# Fitting a minibinder to a Sphingomonas PqqD family protein

How does a small protein grip a surface that is partly oily and partly polar? The site on this target, a PqqD family protein from an unclassified Sphingomonas, mixes hydrophobic side chains on strands and helices with charged residues and accessible backbone. A binder has to cover the oily parts without stranding polar groups that would otherwise bond with water.

Target sequence: MTLTRAEGWLVASVSDEILMLNIERGEYVGLNETGAVIWELLETPQTIEQLVASLLTRFEVDAVQATAEVNAFIEQAMQKGMVQQR

Starting binder, 91 residues: MSSLIYDYDDEEISEEKAFAMIELLAKVVVKPQNSKIKLSKKNLKNLFNRAEKLAERLIKYKKNFSKKTFKIYQKILKELKKEVKKLMKKQ

This is the structural model for those sequences.
């Protein structure tokens, strides 16, 4: 299962966070530091396992927490149309 | 636990955040002038409402801005709303 960025969003960096604007809905969404890292990794197609591995190298978290954060991010991002499954 | 993805609408706003929000709005509105991308009337109404809400939010947090920056951002938002209305009339 490979995850990719969906189209239709404009992006700006704000400190270590990301601000996104959905072009069609006019909706602003913020990504905190962890969410911003996941979004940047999704510049290329990623599996959940690859995202988890990347978080373990970037943050002081264990595998259980990293997996929970990746799964939560993907669920929310898919619901908002920011990420899609291939 | 705090959400990795959150609604950006009710936070206190700084000059940096306001600049980023205005920049993204301007990219959507100005790009139709420089490209073939067209927005529906519904999209344009949403953009107008976003510019209006942002202008109101700047007033609420006016103390976070220099006088000069506040005036510039308000003027930009006013011009963006005018441009959106022009685009709506062309629909």

All structures and outcomes here are model predictions, not experimental measurements.

The starting binder lays its N-terminal loop along target G30 to N32 and against the helix bearing target F73. Its first helix covers the target's strands, and its second reaches target E24 to Y28. Each candidate is compared with the baseline, the best design so far. Swaps always refer to binder residues.

## L4->I and K17->N

True or false: with L4->I in the N-terminal loop and K17->N in the first helix, the binder would outperform the baseline.

Result: True, it is predicted to bind better, and both swaps carry forward. Binder I4 keeps leucine's backbone hydrogen bond with target N32 and its packing against target N32, T34, E69 and F73, and adds G35 and A72. Binder N17, like the lysine, only grazes the target. Isoleucine's branching may suit this spot, but the paired swaps share the credit.

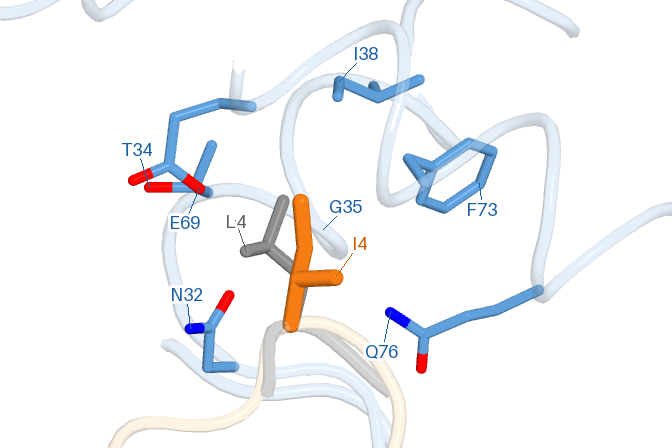
L4->I near target N32, T34, G35, E69 and F73, with the old side chain gray, the new one orange and target residues blue. Only one of the repeated predictions is pictured each time, with dashes for its possible hydrogen bonds; some don't hold up in repeat predictions, and the text doesn't count them.

## E16->K

Does E16->K, in the first helix, make a weaker or stronger partner for the target?

Result: Neither, by prediction, so the baseline stays. The glutamate rests on target V14 and hydrogen-bonds to the backbone of target S15. Lysine leaves V14 but still bonds to S15, which suggests that either charge is acceptable here.

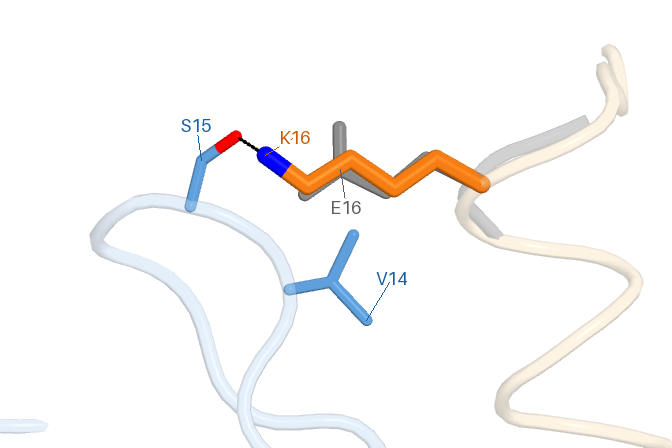
E16->K beside target V14 and S15.

## L39->W and N46->W

Are L39->W, in a loop, and N46->W, in the second helix, together an improvement or a regression?

Result: A large predicted regression, and both are dropped. Binder position 39 only brushes target I23 with either residue. Binder W46 trades a hydrogen bond to the backbone of target E24 for packing on target L21, I23 and G26 to Y28, while binder Y8 loses its hold on target Y28. The bulky rings may disturb the fit despite the added packing, though neither can be singled out.

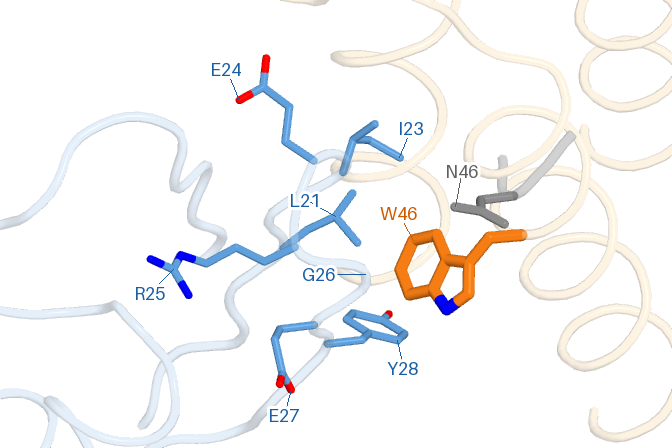
N46->W among target L21 and I23 through Y28.

## S3->A

True or false: S3->A, in the N-terminal loop, would outperform the baseline.

Result: False, the two are predicted to tie, and serine stays. Its backbone hydrogen bond to target N32 gives way to one with target E69, and alanine settles against target T34 and F73. Binder M1 also reaches the target, but binder I4 loses target T34, G35 and E69. The gains and losses seem to cancel.

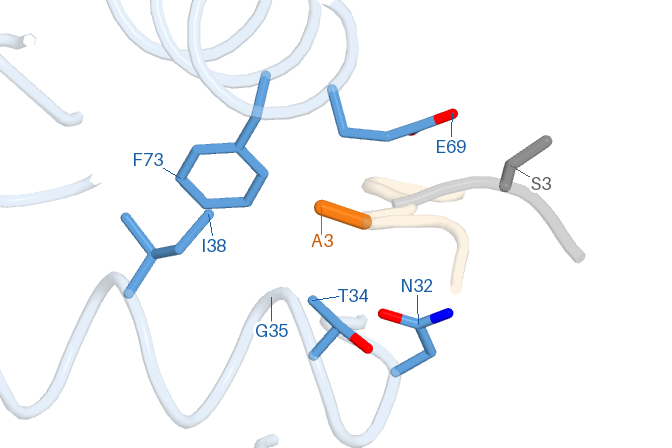
S3->A near target N32, T34, E69 and F73, with the old binder laid onto the new pose.

## E11->I

Is the binder a weaker or stronger partner with E11->I, in the loop before the first helix?

Result: Stronger, the prediction says, and I11 joins the baseline. Neither residue touches the target consistently, and binder Y6 and Y8 actually lose contacts with target N32 and Y28, respectively. The contacts do not explain the gain. Removing a charge from an acidic stretch of the binder might change how the loop settles.

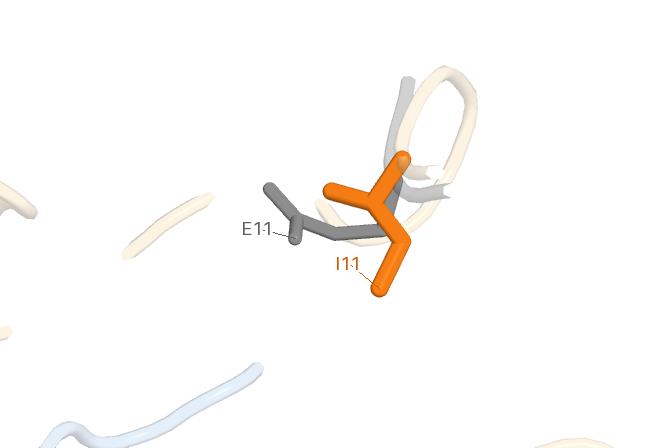
E11->I, with no target residue close enough to draw.

## L25->V

For binding, is L25->V in the first helix an improvement or a regression?

Result: A predicted regression, so leucine stays. It lightly touches target L21 and Y28, whereas the shorter valine reaches only Y28. Binder N43 also loses its hydrogen bond to the backbone of target E24, although new contacts form elsewhere. A hydrophobic side chain here may need enough length to span both target residues.

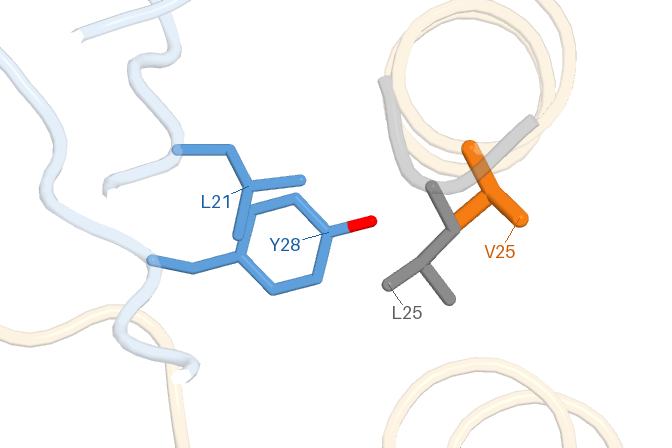
L25->V beside target L21 and Y28.

## I5->F

True or false: I5->F, in the N-terminal loop, would bind better than the baseline.

Result: False, it is predicted to do far worse and is discarded. Isoleucine nestles among target L31, F73, Q76, A77, K80 and M82. Phenylalanine keeps these neighbors and adds target V29, but binder I4 pulls away from target T34 and G35. The rigid ring probably fits this largely hydrophobic pocket poorly and displaces the loop.

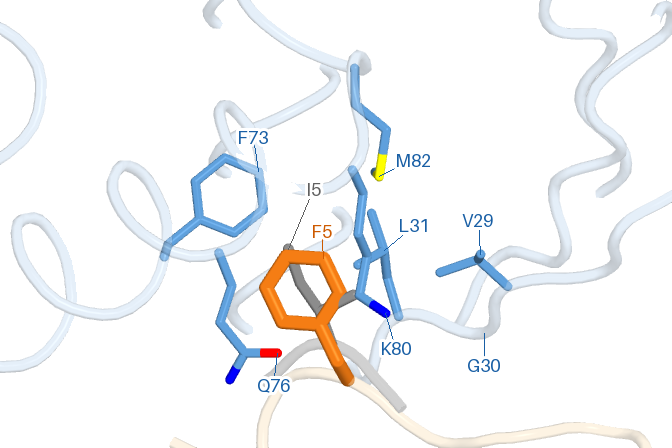
I5->F among target V29, L31, F73, Q76, K80 and M82.

## M21->H and L39->F

Do M21->H in the first helix and L39->F in a loop make a weaker or stronger partner?

Result: Much weaker, as modelled, and neither is kept. Histidine, like methionine, lies against target L19 and Y28 and hydrogen-bonds to Y28. Binder F39 loses leucine's faint touch on target I23, and binder L24 slips off target L21. A polar ring may suit this oily surface poorly. However, both candidates with an aromatic residue at binder position 39 fare badly, so the cause is unresolved.

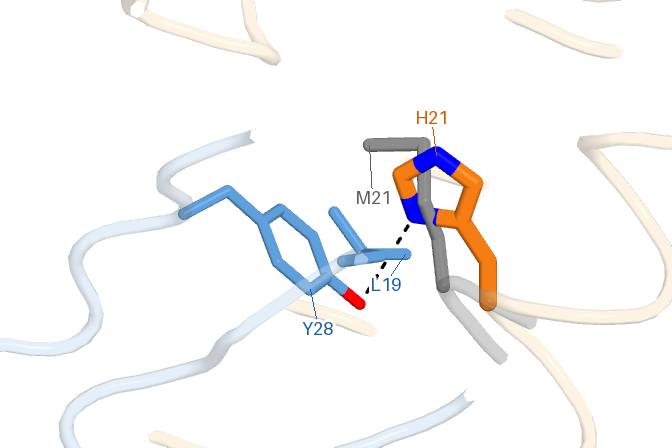
M21->H beside target L19 and Y28.

## I5->M and L25->V

Is pairing I5->M in the N-terminal loop with L25->V in the first helix an improvement or a regression?

Result: A regression in predicted binding, so the baseline holds. Methionine occupies isoleucine's pocket and extends to target V29, while valine again loses target L21. Since L25->V is a setback by itself, methionine cannot be blamed, but it does not rescue the candidate.

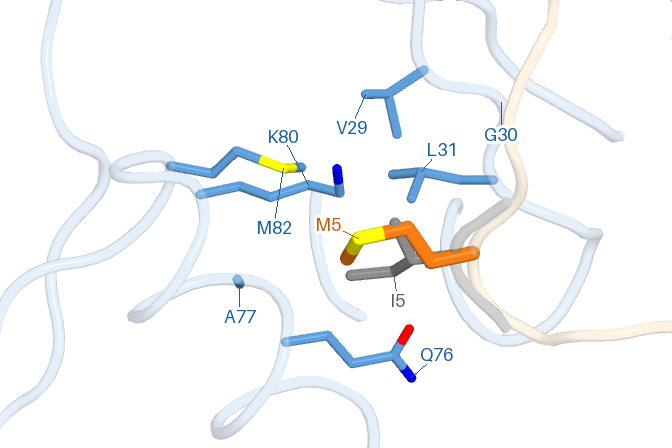
I5->M among target V29, L31, Q76, A77, K80 and M82.

## L25->I

True or false: L25->I, in the first helix, would beat the baseline.

Result: False, the prediction is a tie, and leucine remains. Isoleucine preserves the light contact with both target L21 and Y28, supporting the idea that reach matters. The hydrogen bond from binder N43 to target E24 disappears here too, so its loss alone is unlikely to explain valine's setback.

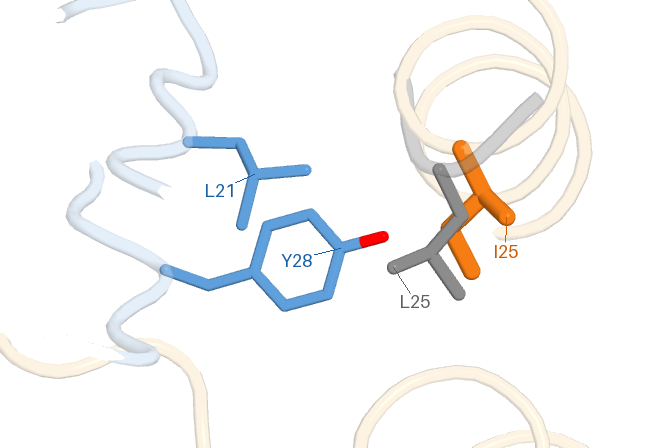
L25->I beside target L21 and Y28.

## S2->N and Y8->Q

With S2->N and Y8->Q, both in the N-terminal loop, is the binder a weaker or stronger partner?

Result: Stronger, according to the prediction, and both enter the baseline. Binder position 2 goes from grazing target N32 to hydrogen-bonding with it through the binder's backbone. Tyrosine lies on target L19, Y28 and G30, whereas glutamine lies on target E27 and Y28 and bonds to the Y28 backbone through both its own backbone and its side chain. Binder I11 and N17 now cover target L19. Satisfying the strand's polar groups plausibly helps, though neither swap is tested alone.

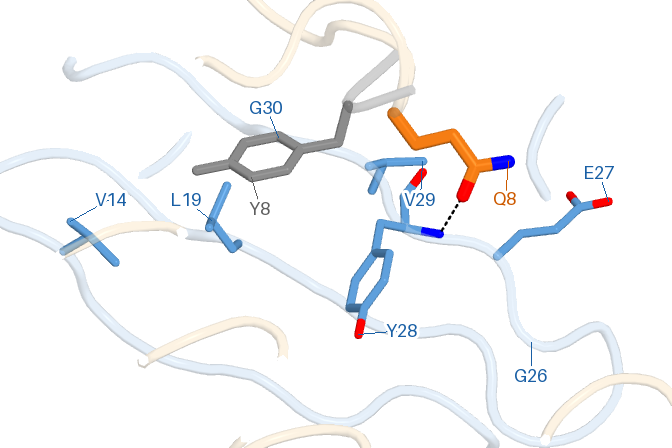
Y8->Q near target L19, E27, Y28 and G30.

## S3->L and L25->S

Are S3->L in the N-terminal loop and L25->S in the first helix an improvement or a regression?

Result: A large computed regression, and both are set aside. Binder L3 exchanges a backbone hydrogen bond to target N32 for packing on target T34, I38, E69, V70 and F73, while binder I4 loses T34, G35 and E69. Binder S25 replaces packing on target L21 and Y28 with a hydrogen bond to Y28. Alanine at position 3 shifts the loop similarly without penalty, so the small, polar S25 is the likelier cause, though it is not isolated.

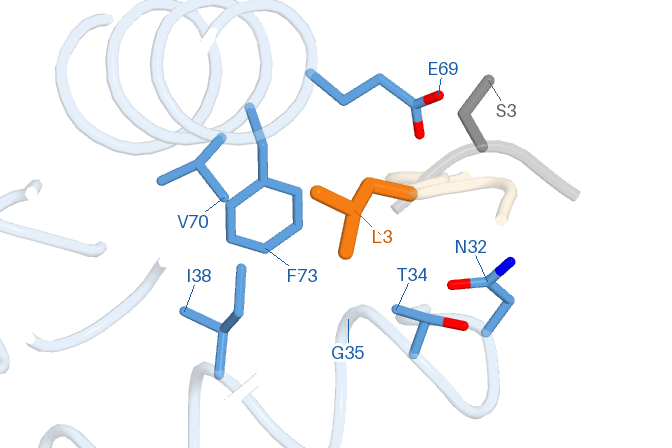
S3->L near target T34, I38, E69, V70 and F73, with the old binder laid onto the new pose.

## E16->W

True or false: E16->W, in the first helix, would outperform the baseline.

Result: False, it is expected to underperform, and glutamate stays. Glutamate rests on target V14, but tryptophan finds no lasting contact. Binder I11 and N17 leave target L19, and binder Q8 loses a hydrogen bond to target Y28. Lysine also gives up V14 yet ties, so this position may simply prefer a flexible polar side chain to a bulky ring.

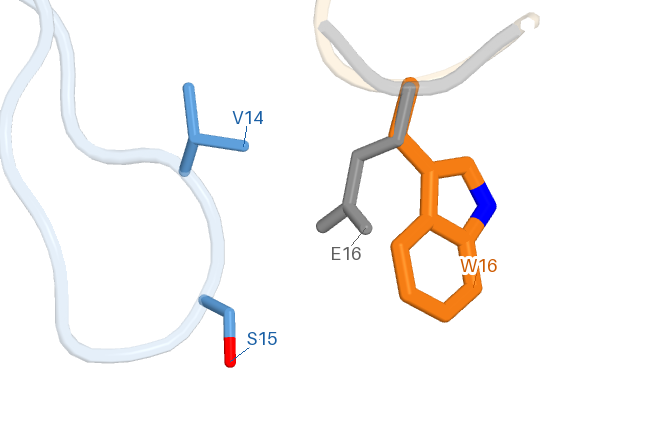
E16->W beside target V14 and S15.

## S35->A

Does S35->A, in the loop after the first helix, make a weaker or stronger partner?

Result: Apparently neither, as predicted binding is about level, and serine is retained. Neither residue has a steady contact with the target, so the hydroxyl seems to matter little.

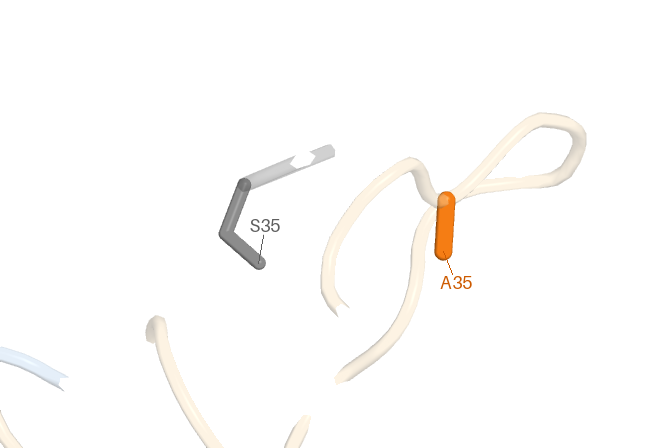
S35->A, with the old binder laid onto the new pose and no target residue close enough to draw.

## I4->V and L54->S

Are I4->V in the N-terminal loop and L54->S in the second helix an improvement or a regression?

Result: A predicted regression, and neither carries forward. Valine keeps the backbone hydrogen bond with target N32 but no longer reaches target G35 or E69. Binder position 54 only skims target Y28 either way. Valine may underfill its site, or serine may weaken the binder's own helix packing.

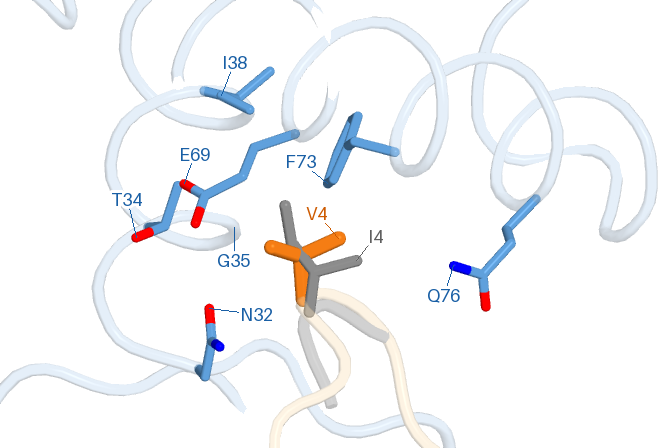
I4->V near target N32, T34, G35, E69 and F73.

## K89->A

True or false: K89->A, in the third helix, would bind better than the baseline.

Result: False, the two are modelled as about equal, and lysine stays. Neither side chain engages the target, so losing this charge appears harmless.

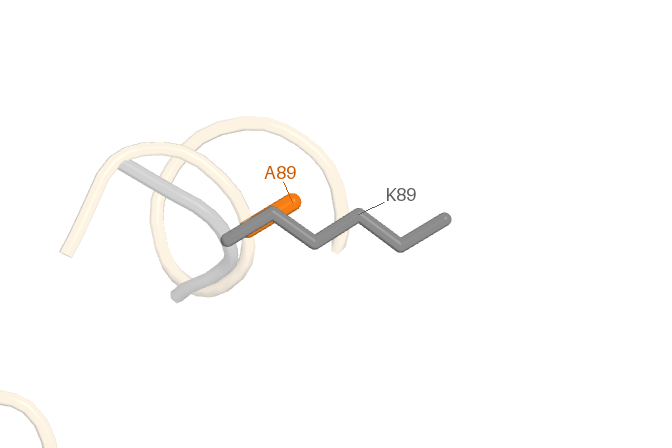
K89->A, with no target residue close enough to draw.

## Y6->K and N43->S

Do Y6->K in the N-terminal loop and N43->S in the second helix make a weaker or stronger partner?

Result: Neither, by prediction, so the baseline is unchanged. Lysine loses tyrosine's hydrogen bond to target E17 and its packing on target L31, but keeps the backbone bond with target G30. Binder S43 holds target E24 as asparagine does, and binder I11 gains target Y28 to G30. The backbone at position 6 may matter more than its side chain, although the new packing could mask a loss.

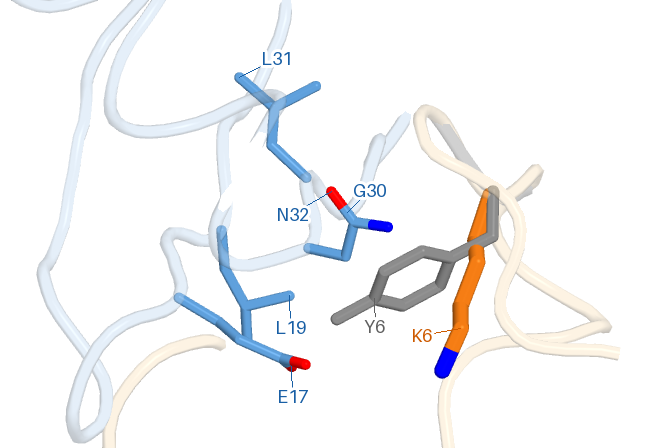
Y6->K near target E17, G30 and L31.

## S3->P

For binding, is S3->P in the N-terminal loop an improvement or a regression?

Result: Neither, it is predicted to perform on par, and serine remains. The backbone hydrogen bond to target N32 is lost, and proline sits against target T34, I38, E69 and F73. As with alanine, binder M1 gains contacts while binder I4 gives up target T34, G35 and E69. Positions 3 and 4 seem to compete for the same patch.

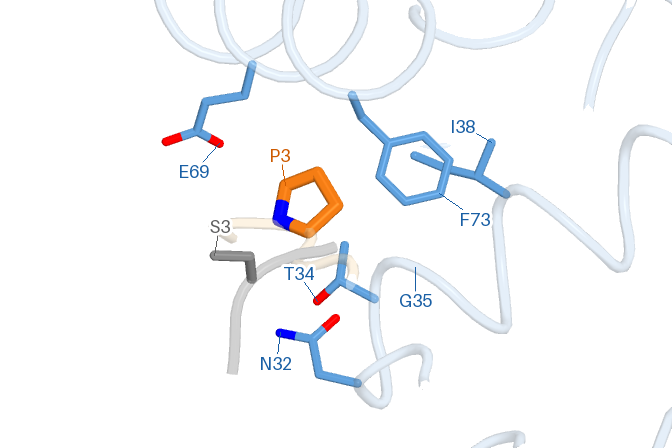
S3->P near target T34, I38, E69 and F73, with the old binder laid onto the new pose.

## What does this target want from a binder?

The best design carries S2->N, L4->I, Y8->Q, E11->I and K17->N. It is predicted to bind far better than the start, with a confidently modelled interface.

Final binder: MNSIIYDQDDIEISEENAFAMIELLAKVVVKPQNSKIKLSKKNLKNLFNRAEKLAERLIKYKKNFSKKTFKIYQKILKELKKEVKKLMKKQ

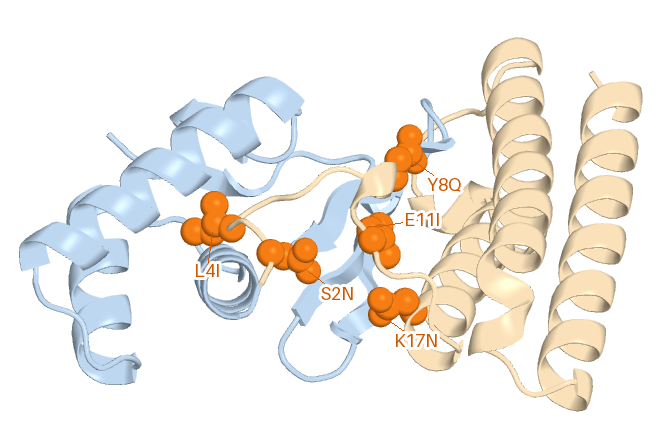
The final complex, with the target pale blue, the binder pale orange and side chains that differ from the start as orange spheres.

The predictions favor an extended N-terminal loop that pairs its backbone with the target's: binder positions 4, 6 and 8 bond with target N32, G30 and Y28, respectively. Isoleucine suits binder positions 4 and 5, on the target surface around F73. Binder D7 forms a salt bridge with target K80, and Q8 offers an amide to the target's backbone. Isoleucine is also favored over glutamate at binder position 11, for reasons that remain unclear.

On the first helix, the favored design covers the target's strands with hydrophobic M21, L24, L25 and V28. Position 25 appears to need the reach of leucine or isoleucine, while position 16 accepts glutamate or lysine. On the second helix, polar N43, N46 and R50 bond to the target backbone at E24 and G26.

The predictions argue against phenylalanine at binder position 5, tryptophan at 16 and valine at 25. They also disfavor candidates with rings at 21, 39 or 46, serine at 25 or 54, or valine at 4, though these swaps appear only in pairs. Extra packing is not enough by itself: the modelled site seems to prefer side chains that fit without dislodging their neighbors.